A surface made mostly of loops, with carboxylates crowded together near exposed tyrosine and proline rings, poses an awkward chemical problem: a binder has to make up for the water it strips from charged groups while also fitting the nonpolar parts. Here the target is a peptidoglycan-binding domain-containing protein from Clostridioides difficile, and the binder is an antibody Fv. Every structure and outcome below is a computed prediction, not a lab measurement.

Target sequence: IIRYKKGYVFEVTGPKSYTLNVSNTVVGYNRVESGNPVHLVQLLCRTLDGSSIDDDSEFGPATYNAVKSLQGRLGLTRDGIVGRSHLASCRRALLEKRLSH

Starting Fv: VH: QVQLVQSGGEVKKPGASVKVSCKASGYSFDEHSVSWVRQAPGQGLEWMGWIAPNSGKTKYAQKVQGRVSMTIDTHTSTANMELRSLRSDDTAVYYCAKLNFGRLTSGSLLDKDVWGQGTTVTVSS VL: DVVMTQSPLSLPVTLGQPASISCRSSQSLLDGAGINWLSWFQQRPGQSPRRLIYKGSNLVSGVPDRFSGSGSGTDFTLKISRVEAEDVGVYYCMQGYTRPYTFGGGTKVEIK

Computed backbone of the complex, before any changes:
């Protein structure tokens, strides 16, 4: 489960829990391609777009396509790159779903 | 230093089960998947399956589906693979591995593949 | 599951001469961003496998530049420009496009 906290801080709760500040993080090919930032992005795709991708912390073809699909839903450029504008739109969408603190 | 250290070799009879452990050190175990690969004597590499670090979700190769279970314990940074209903053709060296499919151009140990030393499992009557 | 077919199965080569290994995939490994999810591994006798090439053609850090990968979609090639004694071993292609991941059957490189 993802909840927005404040700024660019997101909280993930599940089998493993963490809090992540992604204000200066870019996820995508030739950027951040593994680890908790990728896992957060995968969960955003699952939560906000109903994606069925594995949340495996690895940015591969399935995650790339899921990001482009979410970008389309959010009205963003469909380039598979998750930066500040993408995360800001995700933050707004989480607030609308009451997934925040 | 980044490493995966596996449990010792085992000799089993057909029909038994085996559990191979794989202990990680030197990296954020809870951020990376673990793959299991085996190699029968004189044969090629066979990817058996994989376990996701956060959800514990698994995917198994069709050949071992139904007989294999993979788990992780983040408190001990240990992955386990159990193979049940052993047959003689399960005789192999079993590897755990952290396989990085992203960027591998860096000299950083965190960006490299890591393989365990291998665990020999012998199934004989 | 994606089937990976390598040829030849055995490749005797003369020291200093080129070697070429083919890998064919039962489905395309090329994604929408133009990345081919194909890796090449080397296994020297008695050792764990080591990745040489990732994403079709990218050389892993520390791997000699006499190794190169080419191809796209379903057809891929590993080349060694000048074979050295230390290149003896078995070479595997592996697809990382979709799980379950799969290896090719291997190509044994020997010095004749």
């Amino acid at each position: 489960i993802i909840r927005y906290k404040k700024g660019y801080v997101f909280e993930v709760t599940g089998p493993k829990s963490y809090t992540l500040n992604v204000s200066n993080t870019v996820v995508g090919y030739n950027r951040v391609e593994s680890g908790n930032p990728v896992h957060l992005v995968q969960l955003l795709c699952r939560t906000l777009d109903g994606s069925s991708i594995d949340d495996d912390s690895e940015f591969g073809p399935a995650t790339y396509n899921a990001v482009k699909s979410l970008q389309g839903r959010l009205g963003l450029t469909r380039d598979g790159i998750v930066g500040r504008s993408h995360l800001a739109s995700c933050r707004r969408a989480l607030l609308e779903k009451r997934l925040s603190h | 230093q980044v490493q995966l250290v596996q449990s010792g070799g085992e000799v089993k009879k057909p029909g038994a089960s085996v559990k191979v452990s794989c202990k990680a050190s030197g990296y954020s175990f809870d951020e990376h998947s673990v793959s299991w690969v085996r190699q029968a004597p004189g044969q090629g590499l066979e990817w058996m399956g994989w376990i996701a670090p956060n959800s514990g979700k698994t995917k198994y190769a069709q050949k071992v589906q139904g007989r294999v279970s993979m788990t992780i314990d983040t408190h001990t940074s240990t992955a386990n693979m159990e193979l049940r209903s052993l047959r003689s053709d399960d005789t192999a060296v079993y590897y755990c591995a952290k396989l990085n499919f992203g960027r591998l151009t860096s000299g950083s140990l965190l960006d490299k593949d890591v393989w365990g030393q291998g665990t020999t499992v012998t199934v004989s009557s | 599951d994606v089937v990976m077919t390598q040829s030849p199965l055995s490749l005797p080569v003369t020291l200093g001469q080129p070697a070429s290994i083919s890998c064919r995939s039962s489905q395309s490994l090329l994604d929408g961003a133009g990345i081919n999810w194909l890796s090449w591994f080397q296994q020297r006798p008695g050792q764990s496998p080591r990745r040489l090439i990732y994403k079709g053609s990218n050389l892993v850090s520390g791997v000699p530049d006499r190794f190169s990968g080419s191809g796209s979609g379903t057809d891929f090639t590993l080349k060694i420009s000048r074979v050295e004694a230390e290149d003896v071993g078995v070479y595997y292609c592996m697809q990382g496009y979709t799980r379950p991941y799969t290896f090719g059957g291997g190509t044994k490189v020997e010095i004749k």

Numbering runs sequentially along each chain, not by an antibody scheme. Binder residues carry VH or VL, and all others belong to the target. The starting Fv is the first lead.

Round 1 changes VH Asp30 to Gln and VH Glu31 to Ser, in CDR-H1, which seems to hurt predicted binding. VH Gln30 still rests against Lys16 but has no charge to complement it. VH Ser31 hydrogen-bonds to Asn36, without the glutamate's packing against Gly35 and Asn36. Either loss could matter.

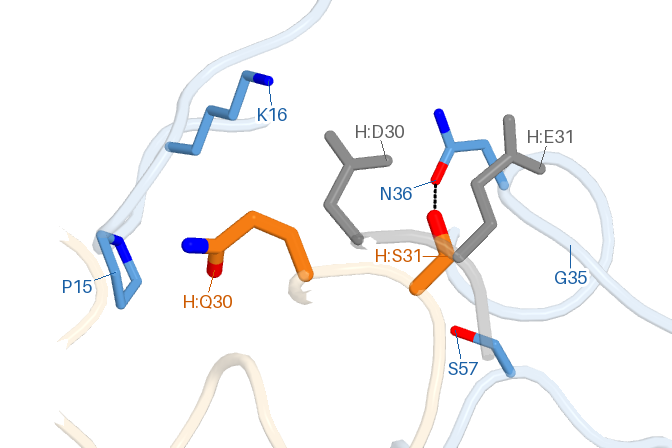
VH Asp30 to Gln and VH Glu31 to Ser near target Lys16, Gly35 and Asn36, with old side chains gray, new ones orange and target residues blue. Dashes in these pictures mark polar contacts in a single prediction; only those that persist from model to model count as bonds in the text.

Round 2 takes VL Trp37 to Ala and VL Arg99 to Thr, a step backward in predicted binding. The CDR-L1 tryptophan covers Tyr29, Gly60 and Pro61, and the CDR-L3 arginine forms salt bridges with Asp56 and Glu58. Neither small replacement keeps a steady contact.

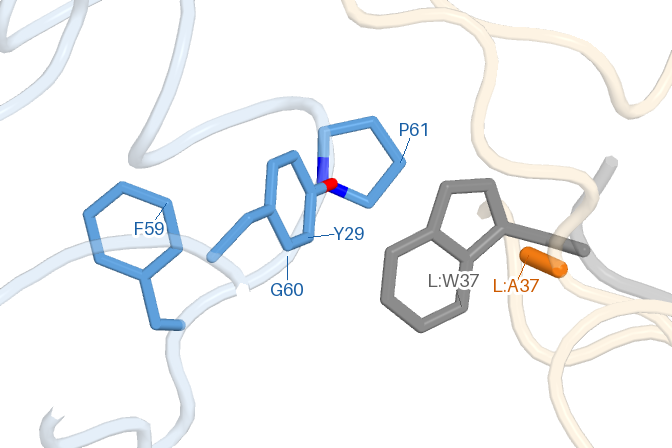
VL Trp37 to Ala, with target Tyr29, Gly60 and Pro61.

Round 3 changes VH Ser33 to Lys, in CDR-H1, and is predicted to give a better binder. The serine only hydrogen-bonds to Glu58, whereas the lysine lies along both Asp56 and Glu58 and forms salt bridges with them. A long, positive side chain plausibly suits this acidic loop, though CDR-H2 contacts also shift. This becomes the current lead.

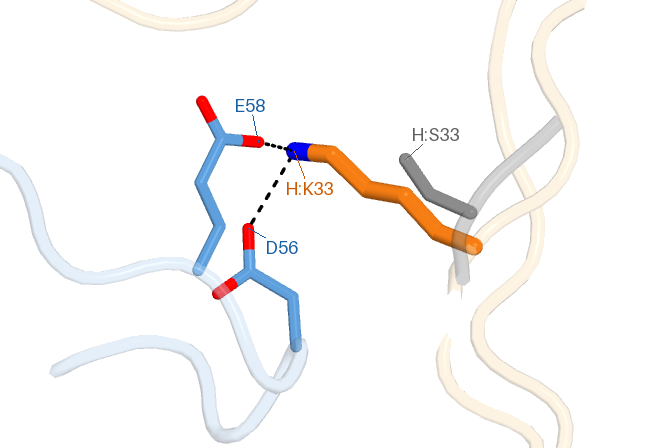
VH Ser33 to Lys, with target Asp56 and Glu58.

Round 4 pairs VH Ser55 to Thr with VL Asp31 to Tyr, and the Fv is modelled to bind far more loosely. In the lead, the CDR-H2 serine hydrogen-bonds to the Asp55 backbone, while the CDR-L1 aspartate hydrogen-bonds to Tyr29 and touches Pro61. The variant cannot be placed reliably, so there are no new contacts to interpret.

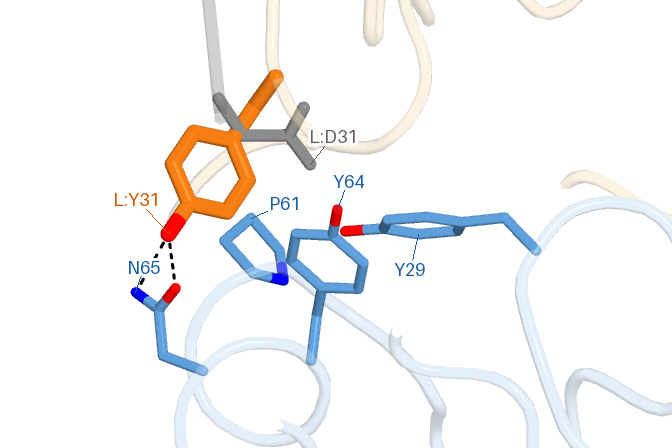
VL Asp31 to Tyr, with target Tyr29, Pro61 and Tyr64.

Round 5 trims VL Ala33 to Gly, with no effect on affinity expected. The alanine sits against Tyr29 and Tyr64, and glycine only grazes them, so that methyl group apparently contributes little. The lead keeps alanine.

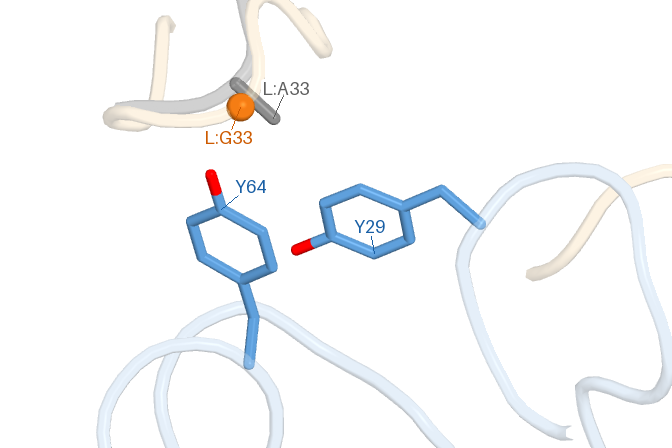
VL Ala33 to Gly, with target Tyr29 and Tyr64.

Round 6 combines VL Ala33 to Ile with VL Lys55 to Tyr, greatly weakening the predicted association. Isoleucine keeps Tyr29 but loses Tyr64, and the CDR-L2 tyrosine hardly reaches Glu33, the lysine's salt-bridge partner. Lost charge pairing, awkward branching or both could be responsible.

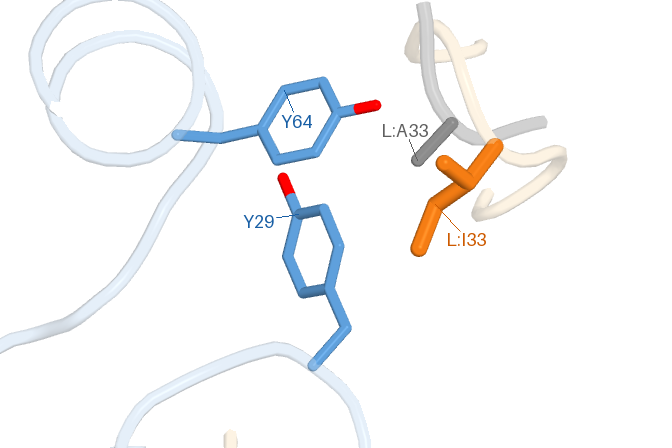
VL Ala33 to Ile, with target Tyr29 and Tyr64.

Round 7 makes three edits, VH Lys57 to Arg, VH Leu99 to Arg and VL Arg99 to Lys, which together seem to help predicted binding. VH Arg57, in CDR-H2, remains near the like-charged Arg46 but adds packing and a salt bridge with Asp55. VH Arg99, in CDR-H3, brushes Glu58, where leucine has no lasting contact. VL Lys99 pairs with Asp54 and Asp56 instead of Asp56 and Glu58. Broader coverage of the acidic loop is a reasonable explanation, and all three carry forward.

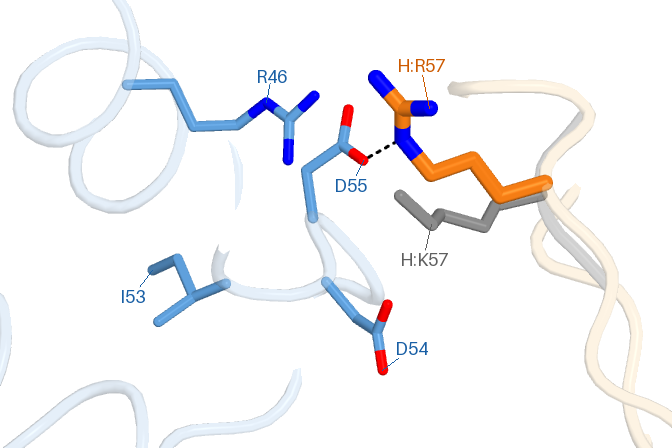
VH Lys57 to Arg, with target Arg46, Asp54 and Asp55.

Round 8 tries VH Ser55 to Tyr, VH Gly56 to Asp and VL Ala33 to Val, a large step backward in computed binding. VH Tyr55 trades the hydrogen bond to the Asp55 backbone for contact with Pro15. VH Asp56, like the glycine, only skims Pro15, and VL Val33 keeps both tyrosine contacts. The lost bond is one suspect, and extra negative charge facing an acidic site is another.

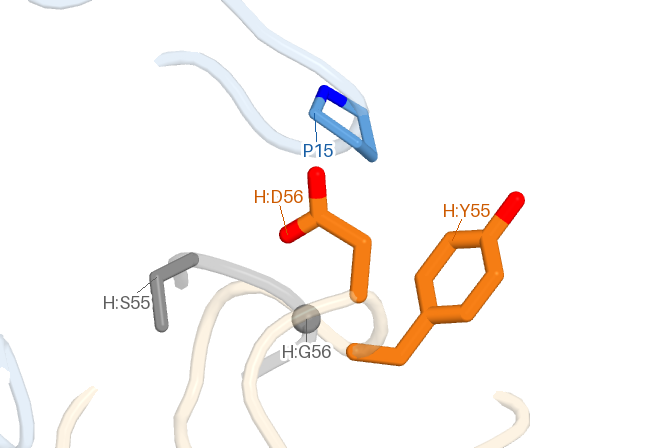
VH Ser55 to Tyr and VH Gly56 to Asp near target Pro15, with the old binder laid onto the new pose.

Round 9 changes VH Gly56 to His and is predicted to leave binding about unchanged. Histidine makes fuller contact with Pro15, so there is room here but no evident reward for filling it. Glycine stays.

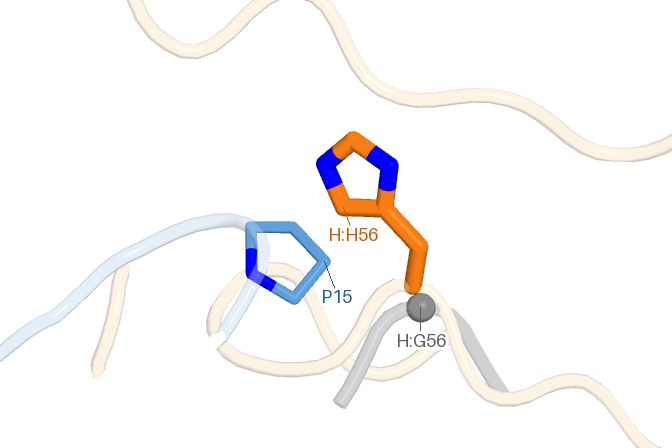
VH Gly56 to His, with target Pro15.

Round 10 changes VH Ser55 to Gly, and the Fv is expected to bind more loosely. The bond to the Asp55 backbone disappears, leaving glancing contact with Pro15 and Lys16, and CDR-H1 loses some packing against Ser34 and Gly35. This isolated edit suggests that the serine's hydroxyl helps position the loop, although glycine's flexibility could also cost something.

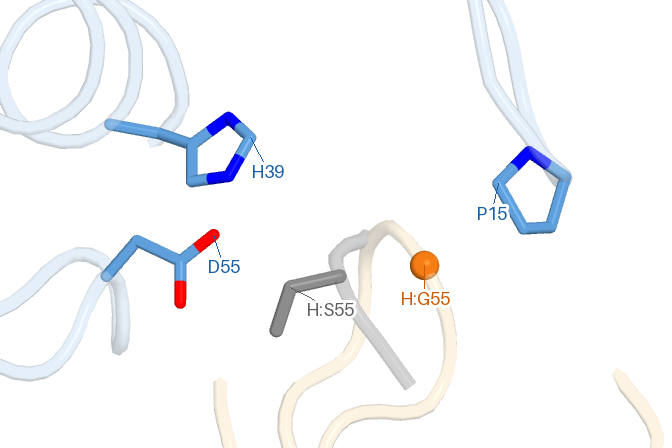
VH Ser55 to Gly, with target Pro15, His39 and Asp55.

Round 11 brings VH His32 to Ile, VL Gly96 to Ser and VL Tyr97 to Lys, and the expected effect on affinity is detrimental. In CDR-H1, isoleucine nearly loses the histidine's contact with Ser34. In CDR-L3, serine gives up a faint touch on Pro61, while lysine still meets that proline, though without an aromatic face. Poorer fit at any of these spots could explain it.

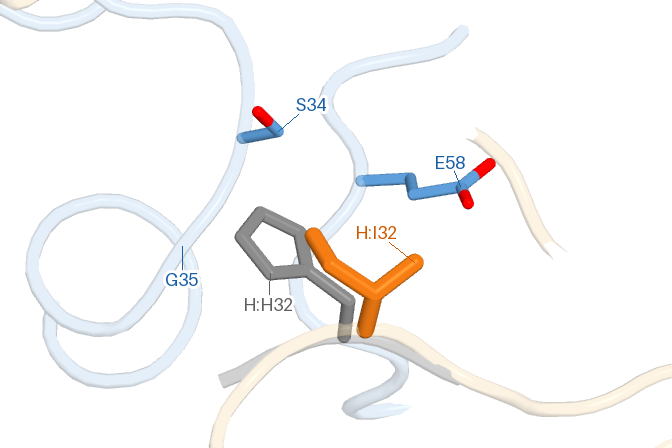
VH His32 to Ile, with target Ser34, Gly35 and Glu58.

Round 12 takes VH Asp30 to Phe and VH Glu31 to Trp, weakening the modelled association. Phenylalanine touches Pro15 and Lys16 but forfeits the aspartate's salt bridge to Lys16. Tryptophan leaves Gly35 and Asn36 for Tyr18, dropping the hydrogen bond to the Asn36 backbone. Aromatic bulk seems a poor exchange for these polar interactions.

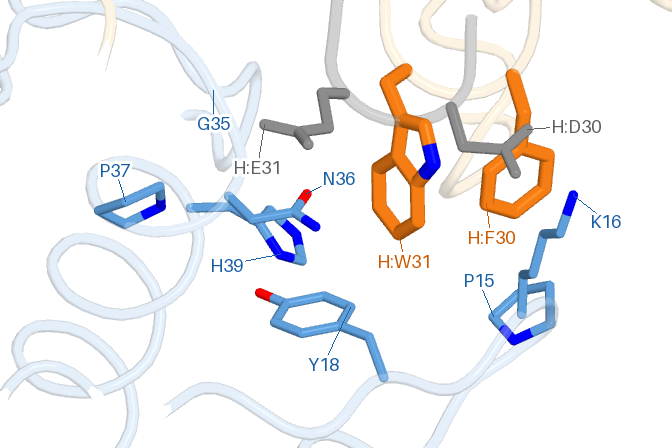
VH Asp30 to Phe and VH Glu31 to Trp, with target Pro15, Lys16, Tyr18, Gly35 and Asn36.

Round 13 changes VH Pro53 to Trp and VL Ala33 to Tyr, which appears to hurt predicted binding. The CDR-H2 tryptophan leans against Lys16, which proline scarcely touches, and VL Tyr33 keeps Tyr29 and Tyr64. The contacts do not explain the decline.

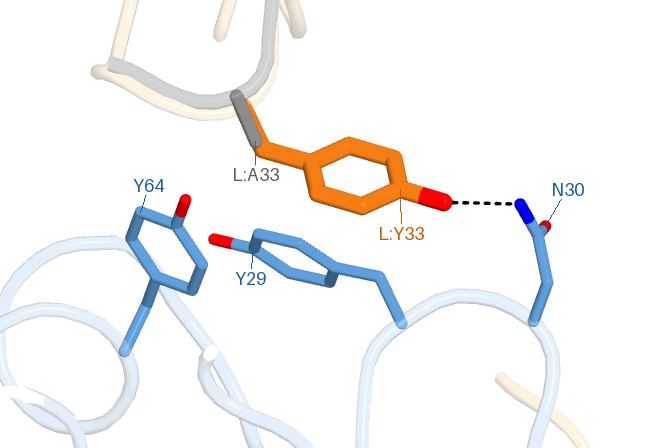
VL Ala33 to Tyr, with target Tyr29, Asn30 and Tyr64.

Round 14 combines VH Asn54 to Asp, VH Ser55 to Ile and VL Tyr97 to Gly, a major setback in predicted binding. The asparagine touches Tyr18 and hydrogen-bonds to Asn36, whereas aspartate ends up near the like-charged Asp55. Isoleucine swaps the serine's backbone bond for contact with Pro15, and glycine nearly abandons Pro61. Repulsion, lost hydrogen bonds and lost packing may all contribute.

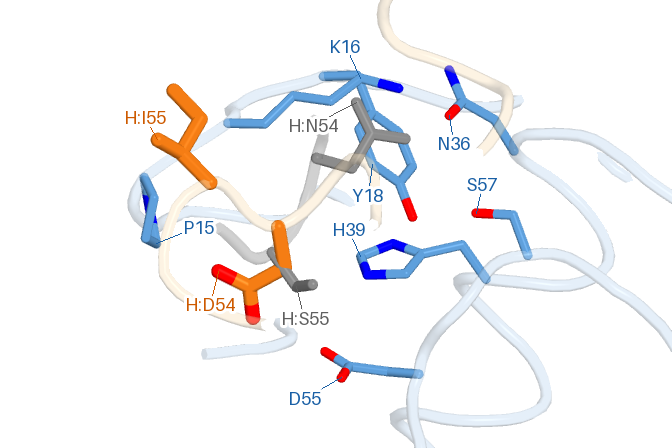
VH Asn54 to Asp and VH Ser55 to Ile, with target Pro15, Tyr18, Asn36 and Asp55.

Round 15 changes VH Leu109 to Tyr and VL Tyr97 to Phe, and is predicted to make a better binder. The CDR-H3 leucine has no stable contact, but tyrosine lies against Glu33 and hydrogen-bonds to it. VH Asn100 and VH Phe101 also gain contacts with Ser34, while VL Phe97 keeps a ring on Pro61. Closer engagement of CDR-H3 is a plausible cause, though neither edit is tested alone. Both enter the current lead.

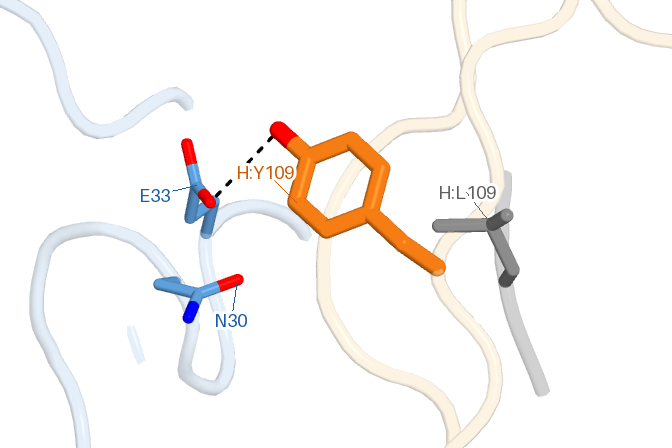
VH Leu109 to Tyr, with target Asn30 and Glu33.

Round 16 changes VH Phe101 to Tyr, and the Fv is computed to bind more loosely. Phenylalanine nestles against Glu33, Ser34 and Glu58. Tyrosine retains the Glu33 contact and the hydrogen bond from its backbone to Ser34, but loses the other packing. Hydrogen bonds from VH Asn100 to Ser34 and VH Arg103 to Asn30 also go, suggesting that the added hydroxyl unseats CDR-H3.

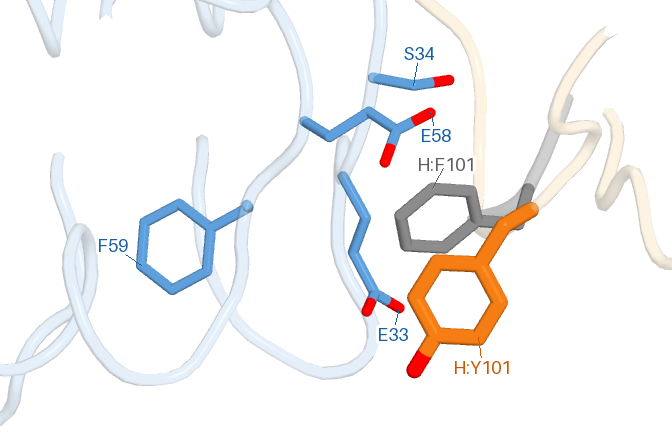
VH Phe101 to Tyr, with target Glu33, Ser34 and Glu58.

Round 17 changes VL Lys99 to Leu, with no real effect on affinity expected. The salt bridges to Asp54 and Asp56 vanish, and leucine only grazes Asp54. Perhaps the VH cations already satisfy this loop, so not every salt bridge is worth much. The lead keeps lysine.

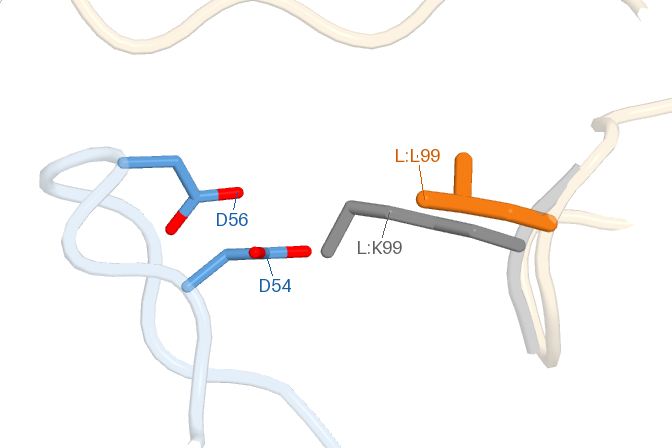
VL Lys99 to Leu, with target Asp54 and Asp56.

The best design is the one from round 15, predicted to bind far better than the start and with a confidently modelled interface. It carries VH Lys33, Arg57, Arg99 and Tyr109, plus VL Phe97 and Lys99.

Final Fv: VH: QVQLVQSGGEVKKPGASVKVSCKASGYSFDEHKVSWVRQAPGQGLEWMGWIAPNSGRTKYAQKVQGRVSMTIDTHTSTANMELRSLRSDDTAVYYCAKRNFGRLTSGSYLDKDVWGQGTTVTVSS VL: DVVMTQSPLSLPVTLGQPASISCRSSQSLLDGAGINWLSWFQQRPGQSPRRLIYKGSNLVSGVPDRFSGSGSGTDFTLKISRVEAEDVGVYYCMQGFTKPYTFGGGTKVEIK

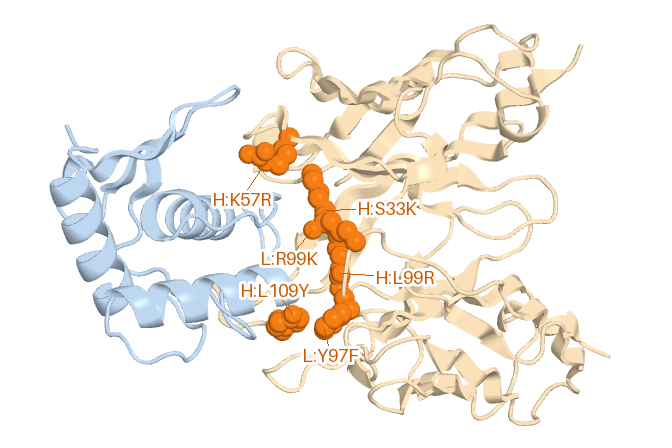
The final complex, with the target pale blue, the binder pale orange and side chains that differ from the start as orange spheres.

For this target, the predictions favor long, positive side chains facing the acidic loop from Asp54 to Glu58. VH Lys33 has the clearest support, VH Arg57 belongs to a successful combination, and the charge at VL position 99 looks dispensable. Around Glu33 and Ser34, they favor phenylalanine at VH position 101 and, with less direct evidence, VH Tyr109 and VL Lys55. Over Tyr29 and Pro61, the preferred designs keep aromatic rings at VL positions 37 and 97. Toward Lys16, Asn36 and Asp55, they keep the polar set of VH Asp30, Glu31, Asn54 and Ser55.

The predictions disfavor replacing VH Ser55 or adding a hydroxyl to VH Phe101. New acids in CDR-H2 and anything larger than alanine at VL position 33 also look risky, although those are only ever tested alongside other edits.